The target was the DUF7668 domain-containing protein from Flammeovirga sp. SJP92.

Target sequence: MLMIKEVNTHNLKVVVLHIINTLSQLKFKELLDNLEYDEYYNWTPELLENVISNYGFPEESLGEYRISSISDYNEKIISDNIIDHEDGTYSLDFEVPLNGEMSDLTISIEIRKSDNSYKIVLGNIRVM

Starting nanobody, numbered sequentially along the chain: EVQLVESGGGLVQAGGSLRLSCVASGIISDSTLMAWYRQPPGNERDWVATIHNSTTNYADSVKGRFTVSRDNAKNTLYLQMNSLEPEDTATYYCWDLYDQIWGQGTLVTVSS

Modelled complex:
């Protein structure tokens, strides 16, 4: 489980950097073991790798796309794309770099209030 | 409230090593995402590393040279810096996502 105290641009940038770089290391199992995810998508380490490598489409064989590491993320993009659902839930969609270039492959996270903190929940991975 | 205090900075020659410490005033946990940042002279703060549970991530400029770790019994986050380069000269800050206040940081100067 990954927890943050406040929903703000800086905290979410750190979360985004951590998720992108964990995936760039091919640590799919570690991500799913340490991050809550929406059960609707039935994520497994194998499905996560398959969807990413095939540019958002589940296929039988692995594709050639890999998430690249990143050292910064534009805070204005984060602040512009935070959605407050007005029920203690926020969402953020962020694009990820593939094979050394930023792409339109997009990861969705949900940020859900939990006691005096917020938990990060992995949602969908798709092309917009 | 958790308060973070950085220490261990100093002057070191290129190729040298240094270990930074970040002591928390409260209990830190594996569920807390923690980060190291640095601010080179005259520049903005740059992300260096994150740690959550045992998962660590590093900026490309420090991969293979820096190692982040934590000792929960001492409420302390560490940054082991090896093979230091003059470009690593900066004030180093730690951050947990509960604290919104930057401390004074710890200055690392790497001479050529």
């Amino acid at each position: 489980m990954l927890m943050i105290k406040e929903v703000n641009t800086h905290n979410l940038k750190v979360v985004v950097l951590h998720i992108i770089n964990t995936l760039s290391q091919l640590k799919f199992k570690e991500l799913l073991d340490n991050l809550e995810y929406d059960e609707y998508y039935n994520w497994t380490p194998e499905l996560l790798e398959n969807v990413i490598s095939n540019y958002g489409f589940p296929e039988e064989s692995l594709g050639e796309y890999r998430i690249s590491s990143i050292s910064d993320y534009n805070e204005k993009i984060i602040s512009d794309n935070i959605i407050d659902h007005e029920d203690g839930t926020y969402s953020l969609d962020f694009e990820v770099p593939l094979n050394g270039e930023m792409s339109d492959l997009t990861i969705s996270i949900e940020i859900r209030k939990s006691d005096n903190s917020y938990k990060i929940v992995l949602g969908n991975i798709r092309v917009m | 409230e958790v308060q973070l205090v950085e220490s261990g900075g100093g002057l070191v020659q290129a190729g040298g090593s240094l270990r930074l410490s970040c002591v928390a005033s409260g209990i830190i946990s594996d569920s807390t995402l923690m980060a190291w940042y640095r601010q080179p002279p005259g520049n903005e703060r740059d992300w260096v590393a994150t740690i959550h549970n045992s998962t660590t991530n590093y900026a490309d400029s420090v991969k293979g040279r820096f190692t982040v770790s934590r000792d929960n019994a001492k409420n302390t986050l560490y940054l082991q810096m090896n093979s230091l380069e003059p470009e690593d000269t900066a004030t180093y800050y730690c951050w947990d996502l509960y604290d919104q206040i930057w401390g004074q940081g710890t200055l690392v100067t790497v001479s050529s």

Nothing was measured: every structure and every effect on binding was predicted by a model.

The first candidate carried Q100D in CDR3, where glutamine had packed against target Glu6 and hydrogen-bonded to Asn8. The prediction placed it above the starting design, and it became the template for further edits. Aspartate kept the Asn8 bond, while binder Tyr98 gained a backbone bond to target Lys5. Other contacts were lost, so the cause was unclear.

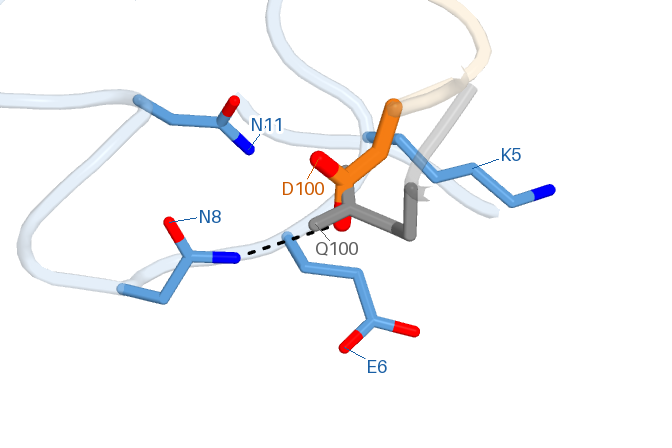
Q100D near target Lys5, Glu6, Asn8 and Asn11, with the old side chain gray, the new orange and the target blue. Dashes in these pictures mark polar contacts in a single prediction; only those that persist from model to model count as bonds in the text.

Next came H52F in CDR2 and W95H in CDR3. Binder His52 had bonded to target Met1's backbone and touched Leu2 and Asn34; binder Trp95 had rested on target His10 and Val14. The predicted interaction strengthened, and both edits entered the template. Phenylalanine packed against target Met1, Leu2, His18 and Asn34, while the new histidine made little contact. A nonpolar ring plausibly suited that partly greasy patch, though neither edit was tried alone.

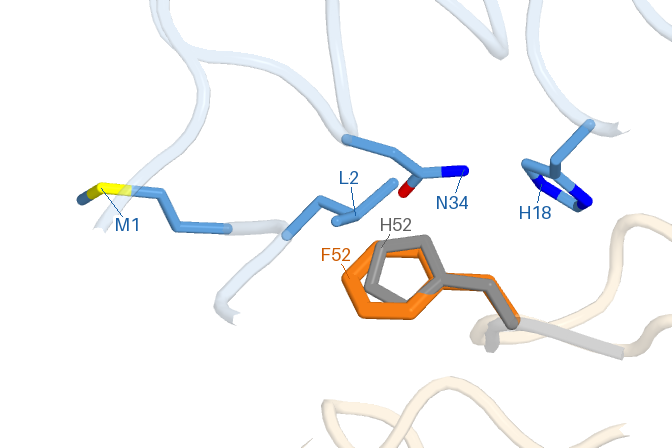
H52F with target Met1, Leu2, His18 and Asn34.

I51V and N57I both lay in CDR2. Binder Ile51 had only grazed target His18, whereas binder Asn57 had hydrogen-bonded to target His18, Thr22 and Gln25 and packed against Asn21. The modelled interface was far worse than the template's, with no reliable placement of the binder. Isoleucine cannot replace an amide's hydrogen bonds, making N57I the likelier cause.

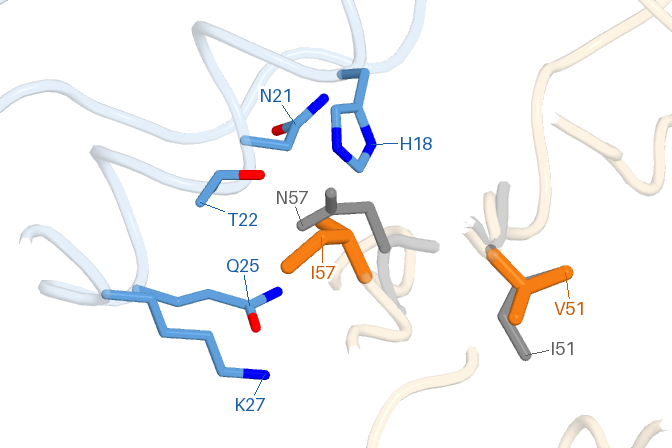
N57I and I51V with target His18, Asn21, Thr22, Gln25 and Lys27.

S54K changed a CDR2 serine with no lasting target contact. This candidate was predicted to grip about as well as the template and was not kept. Lysine found no partner either, presumably remaining in solvent.

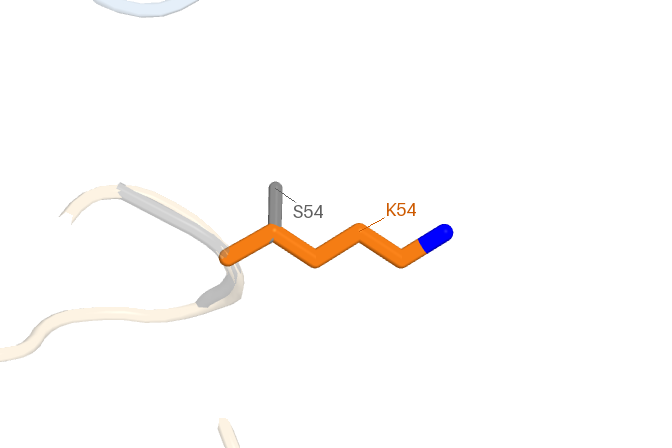
S54K, with no target residue close enough to draw.

T50V altered a CDR2 threonine that both packed against and hydrogen-bonded to target His18. The model put it far below the template and could not position it convincingly. Valine has nearly threonine's shape but lacks its hydroxyl, which suggested that the hydrogen bond mattered.

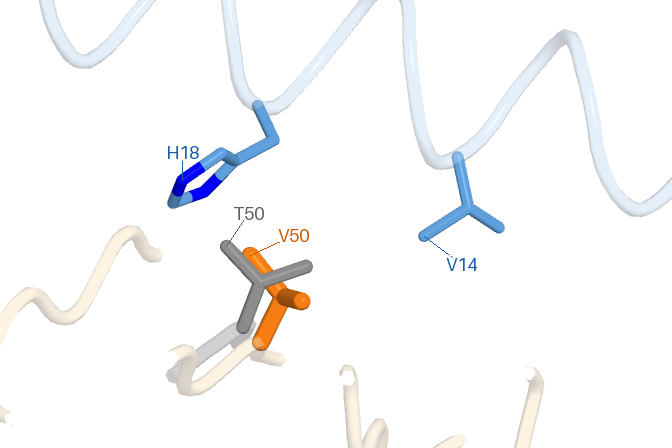
T50V with target Val14 and His18.

One candidate combined N53S, T56V, H95W and D100N. Binder Asn53 had bonded to target Asn34, and binder Thr56, through its backbone, to target Gln25. Binder His95 had skimmed target His10 and Asn11; binder Asp100 had touched target Lys5 and bonded to Asn11, close to the like-charged Glu6. Predicted binding weakened sharply. Tryptophan regained its packing and valine kept the backbone bond, but the bonds from positions 53 and 100 vanished, as did packing by framework Tyr37 and Trp47. No single edit could be blamed.

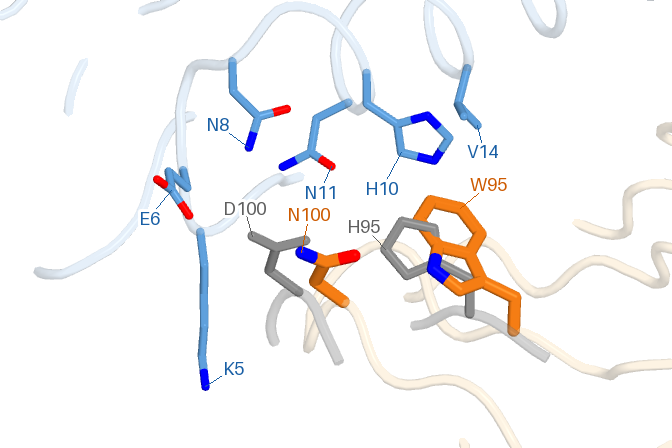
D100N and H95W with target Lys5, Glu6, Asn8, His10, Asn11 and Val14.

T56F, N57T, L97I and Y98R changed the two CDR2 residues bonded to target Gln25 and two in CDR3. There, Leu97 had packed against target Ile4, Asn11 and Val14 and paired backbones with Lys5, while binder Tyr98 lay on target Met3. The computed interface was much poorer than the template's. Threonine made none of Asn57's hydrogen bonds, isoleucine lost target Ile4 and Lys5, and arginine traded target Met3 for a backbone bond to Lys5. Several losses probably added up.

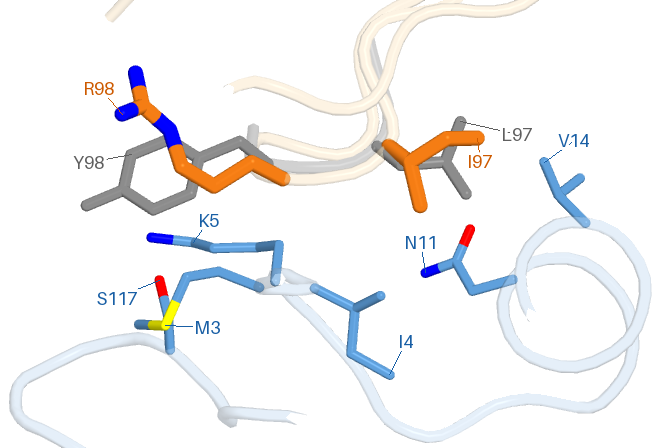
L97I and Y98R with target Met3, Ile4, Lys5, Asn11, Val14 and Ser117.

T32K and T56L replaced a CDR1 threonine without steady contacts and the threonine whose backbone held target Gln25. The expected grip stayed about the same, and the template stood. Lysine gained no contact, and leucine preserved the bond, which needed no particular side chain.

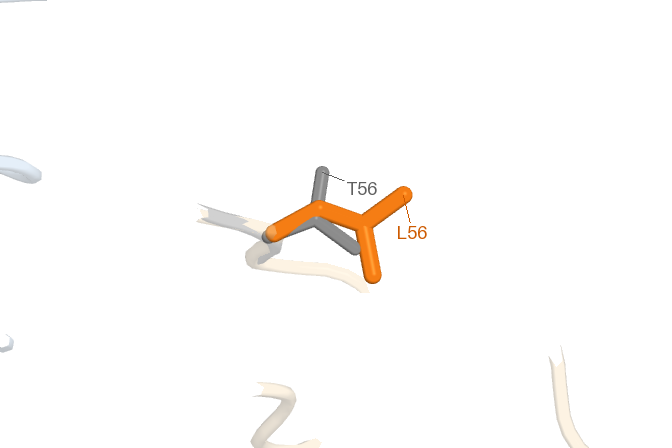
T56L, with no target residue close enough to draw.

N57F and Y98D removed the amide bonded to target His18, Thr22 and Gln25 and the ring lying on Met3. The prediction fell far below the template, without a trustworthy pose. Losing the amide was again a plausible cause, although the aspartate may have contributed.

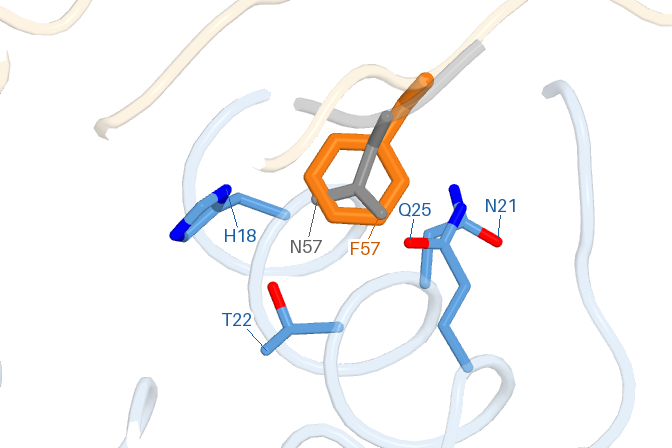
N57F with target His18, Asn21, Thr22 and Gln25.

T50L and A59Q changed the threonine bonded to target His18 and a CDR2 alanine that brushed Ser71. The modelled interaction lost much of its strength. Leucine only skirted target Val14, Leu17 and His18, and glutamine added little at Ser71. The missing hydroxyl was again the suspect.

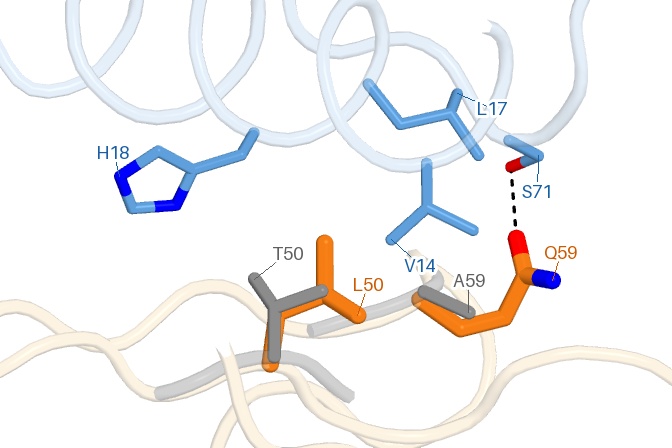
T50L and A59Q with target Val14, Leu17, His18 and Ser71.

T50L was then tried alone, opposite target His18. The predicted interface was far worse than the template's, and no dependable pose emerged. This edit therefore sufficed for a large loss, apparently because nonpolar bulk could not replace the hydrogen bond.

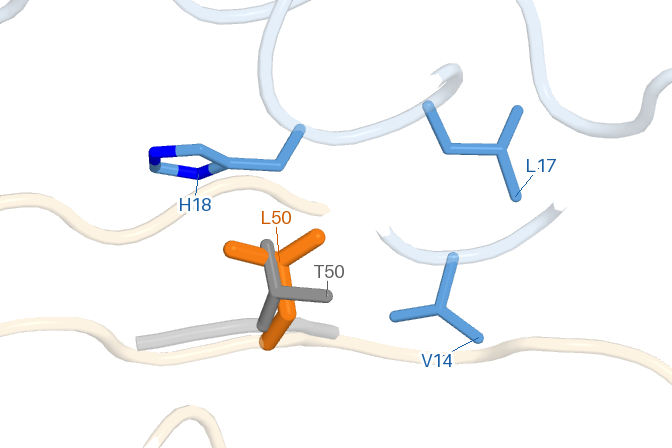
T50L with target Val14, Leu17 and His18.

T56E and D99N altered the backbone partner of target Gln25 and a CDR3 aspartate on the fringe of target Lys5. The computed grip was essentially unchanged, and neither edit was retained. Both contacts persisted, suggesting that charge mattered little at these positions.

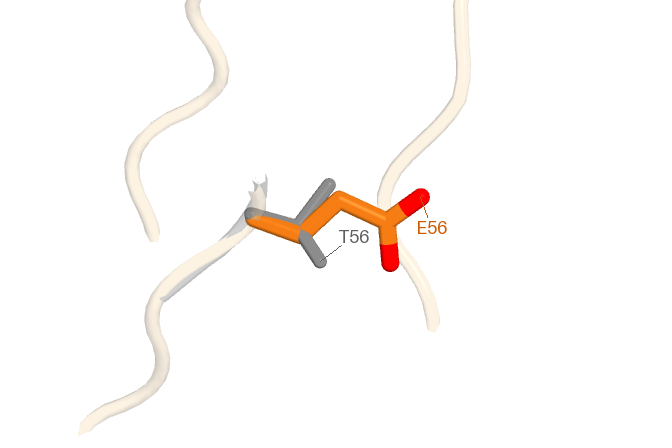
T56E, with no target residue close enough to draw.

F52Y and D100T changed the ring packed on target Met1, Leu2, His18 and Asn34 and the aspartate contacting Lys5 and Asn11. The model placed the pair far below the template. Tyrosine kept the packing and added bonds to the backbone of target Met1 and Leu2, whereas threonine lost the aspartate's contacts. That pointed toward D100T, though burying tyrosine's hydroxyl might also have been costly.

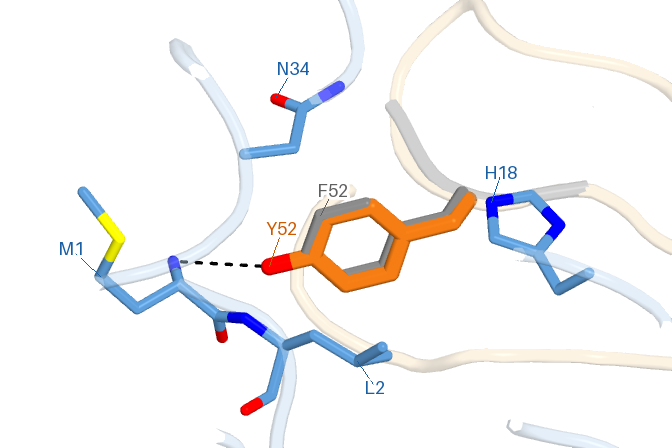
F52Y with target Met1, Leu2, His18 and Asn34.

F52T replaced the same ring on its own. The predicted interaction became far weaker than the template's. Threonine packed only against target Asn34; binder Thr50 lost its bond to target His18, and binder Tyr37 lost its packing. The ring seemed to help seat the surrounding interface.

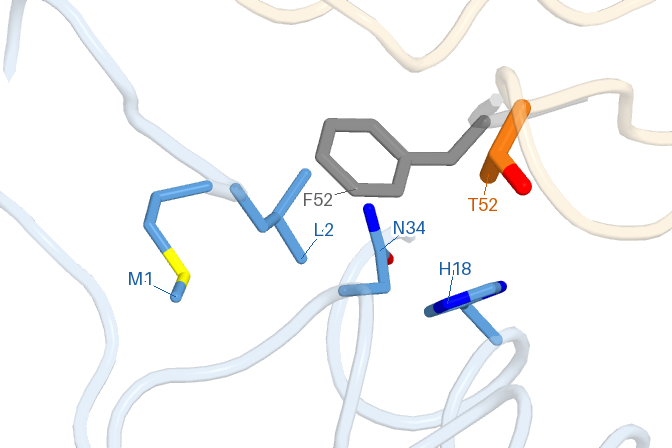
F52T with target Met1, Leu2, His18 and Asn34.

L33A and T50R changed two neighbors of target His18, the CDR1 leucine having also touched Leu2. The computed interface was much worse, and the binder's position uncertain. Alanine offered less packing surface and arginine was probably too long to reproduce threonine's bond, but their effects could not be separated.

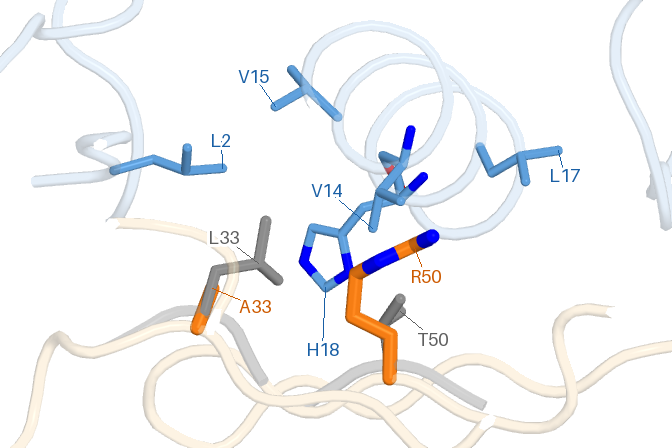
T50R and L33A, laid onto the template's pose, with target Leu2, Val14, Val15, Leu17 and His18.

L97F enlarged the CDR3 leucine nestled among target Ile4, Asn11 and Val14. The predicted grip was far worse than the template's, with no convincing pose. The rigid ring probably did not fit a space shaped for leucine.

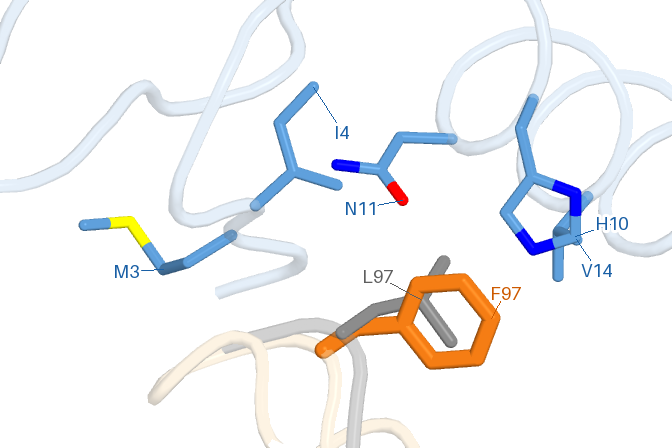
L97F with target Met3, Ile4, His10, Asn11 and Val14.

I28L, T32K, N53R and T56L changed two CDR1 residues without steady contacts and the CDR2 residues bonded to target Asn34 and Gln25. The prediction placed this candidate above the template, and all four edits were kept. Arginine held target Asn34 and also bonded to the backbone of Asp33, while binder Tyr98 regained its backbone bond to target Lys5. Because T32K and T56L had been neutral together and position 28 still made no steady contact, arginine's longer reach was the likeliest explanation, though it was never isolated.

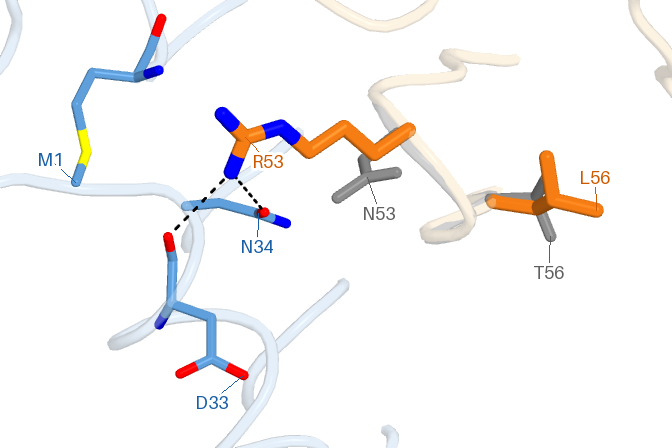
N53R and T56L with target Met1, Asp33 and Asn34.

That candidate was the best overall, with a confidently modelled interface and a prediction far better than the start's. It carried I28L, T32K, H52F, N53R, T56L, W95H and Q100D.

Final sequence: EVQLVESGGGLVQAGGSLRLSCVASGILSDSKLMAWYRQPPGNERDWVATIFRSTLNYADSVKGRFTVSRDNAKNTLYLQMNSLEPEDTATYYCHDLYDDIWGQGTLVTVSS

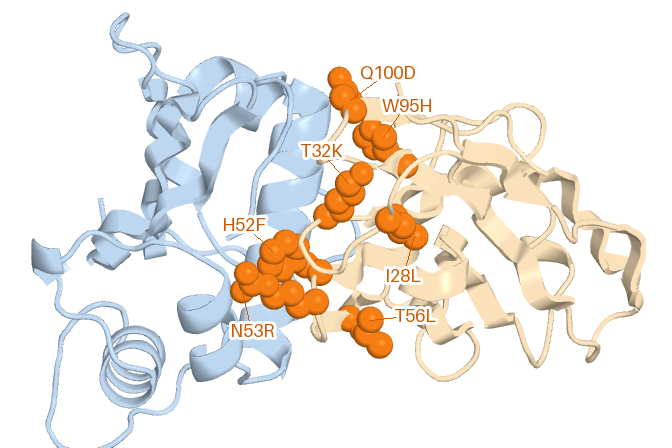
The final complex, target pale blue and binder pale orange, with changed side chains as orange spheres.

The predictions favored a binder that met the target's His18 helix with precisely sized polar groups: Thr50 for target His18, and Asn57 for target His18, Thr22 and Gln25. Around these they favored nonpolar packing, with binder Phe52 over target Met1 and Leu2 and binder Leu97 against target Val14. Binder Leu33, Tyr37 and Trp47 added further packing. Aspartate was preferred at binder position 100 and, less certainly, arginine at 53, while 32, 54, 56 and 99 tolerated the changes tried. The changes to avoid, on these predictions, were removing the hydroxyl at 50 or the amide at 57, shrinking the ring at 52, and putting a bulky ring at 97.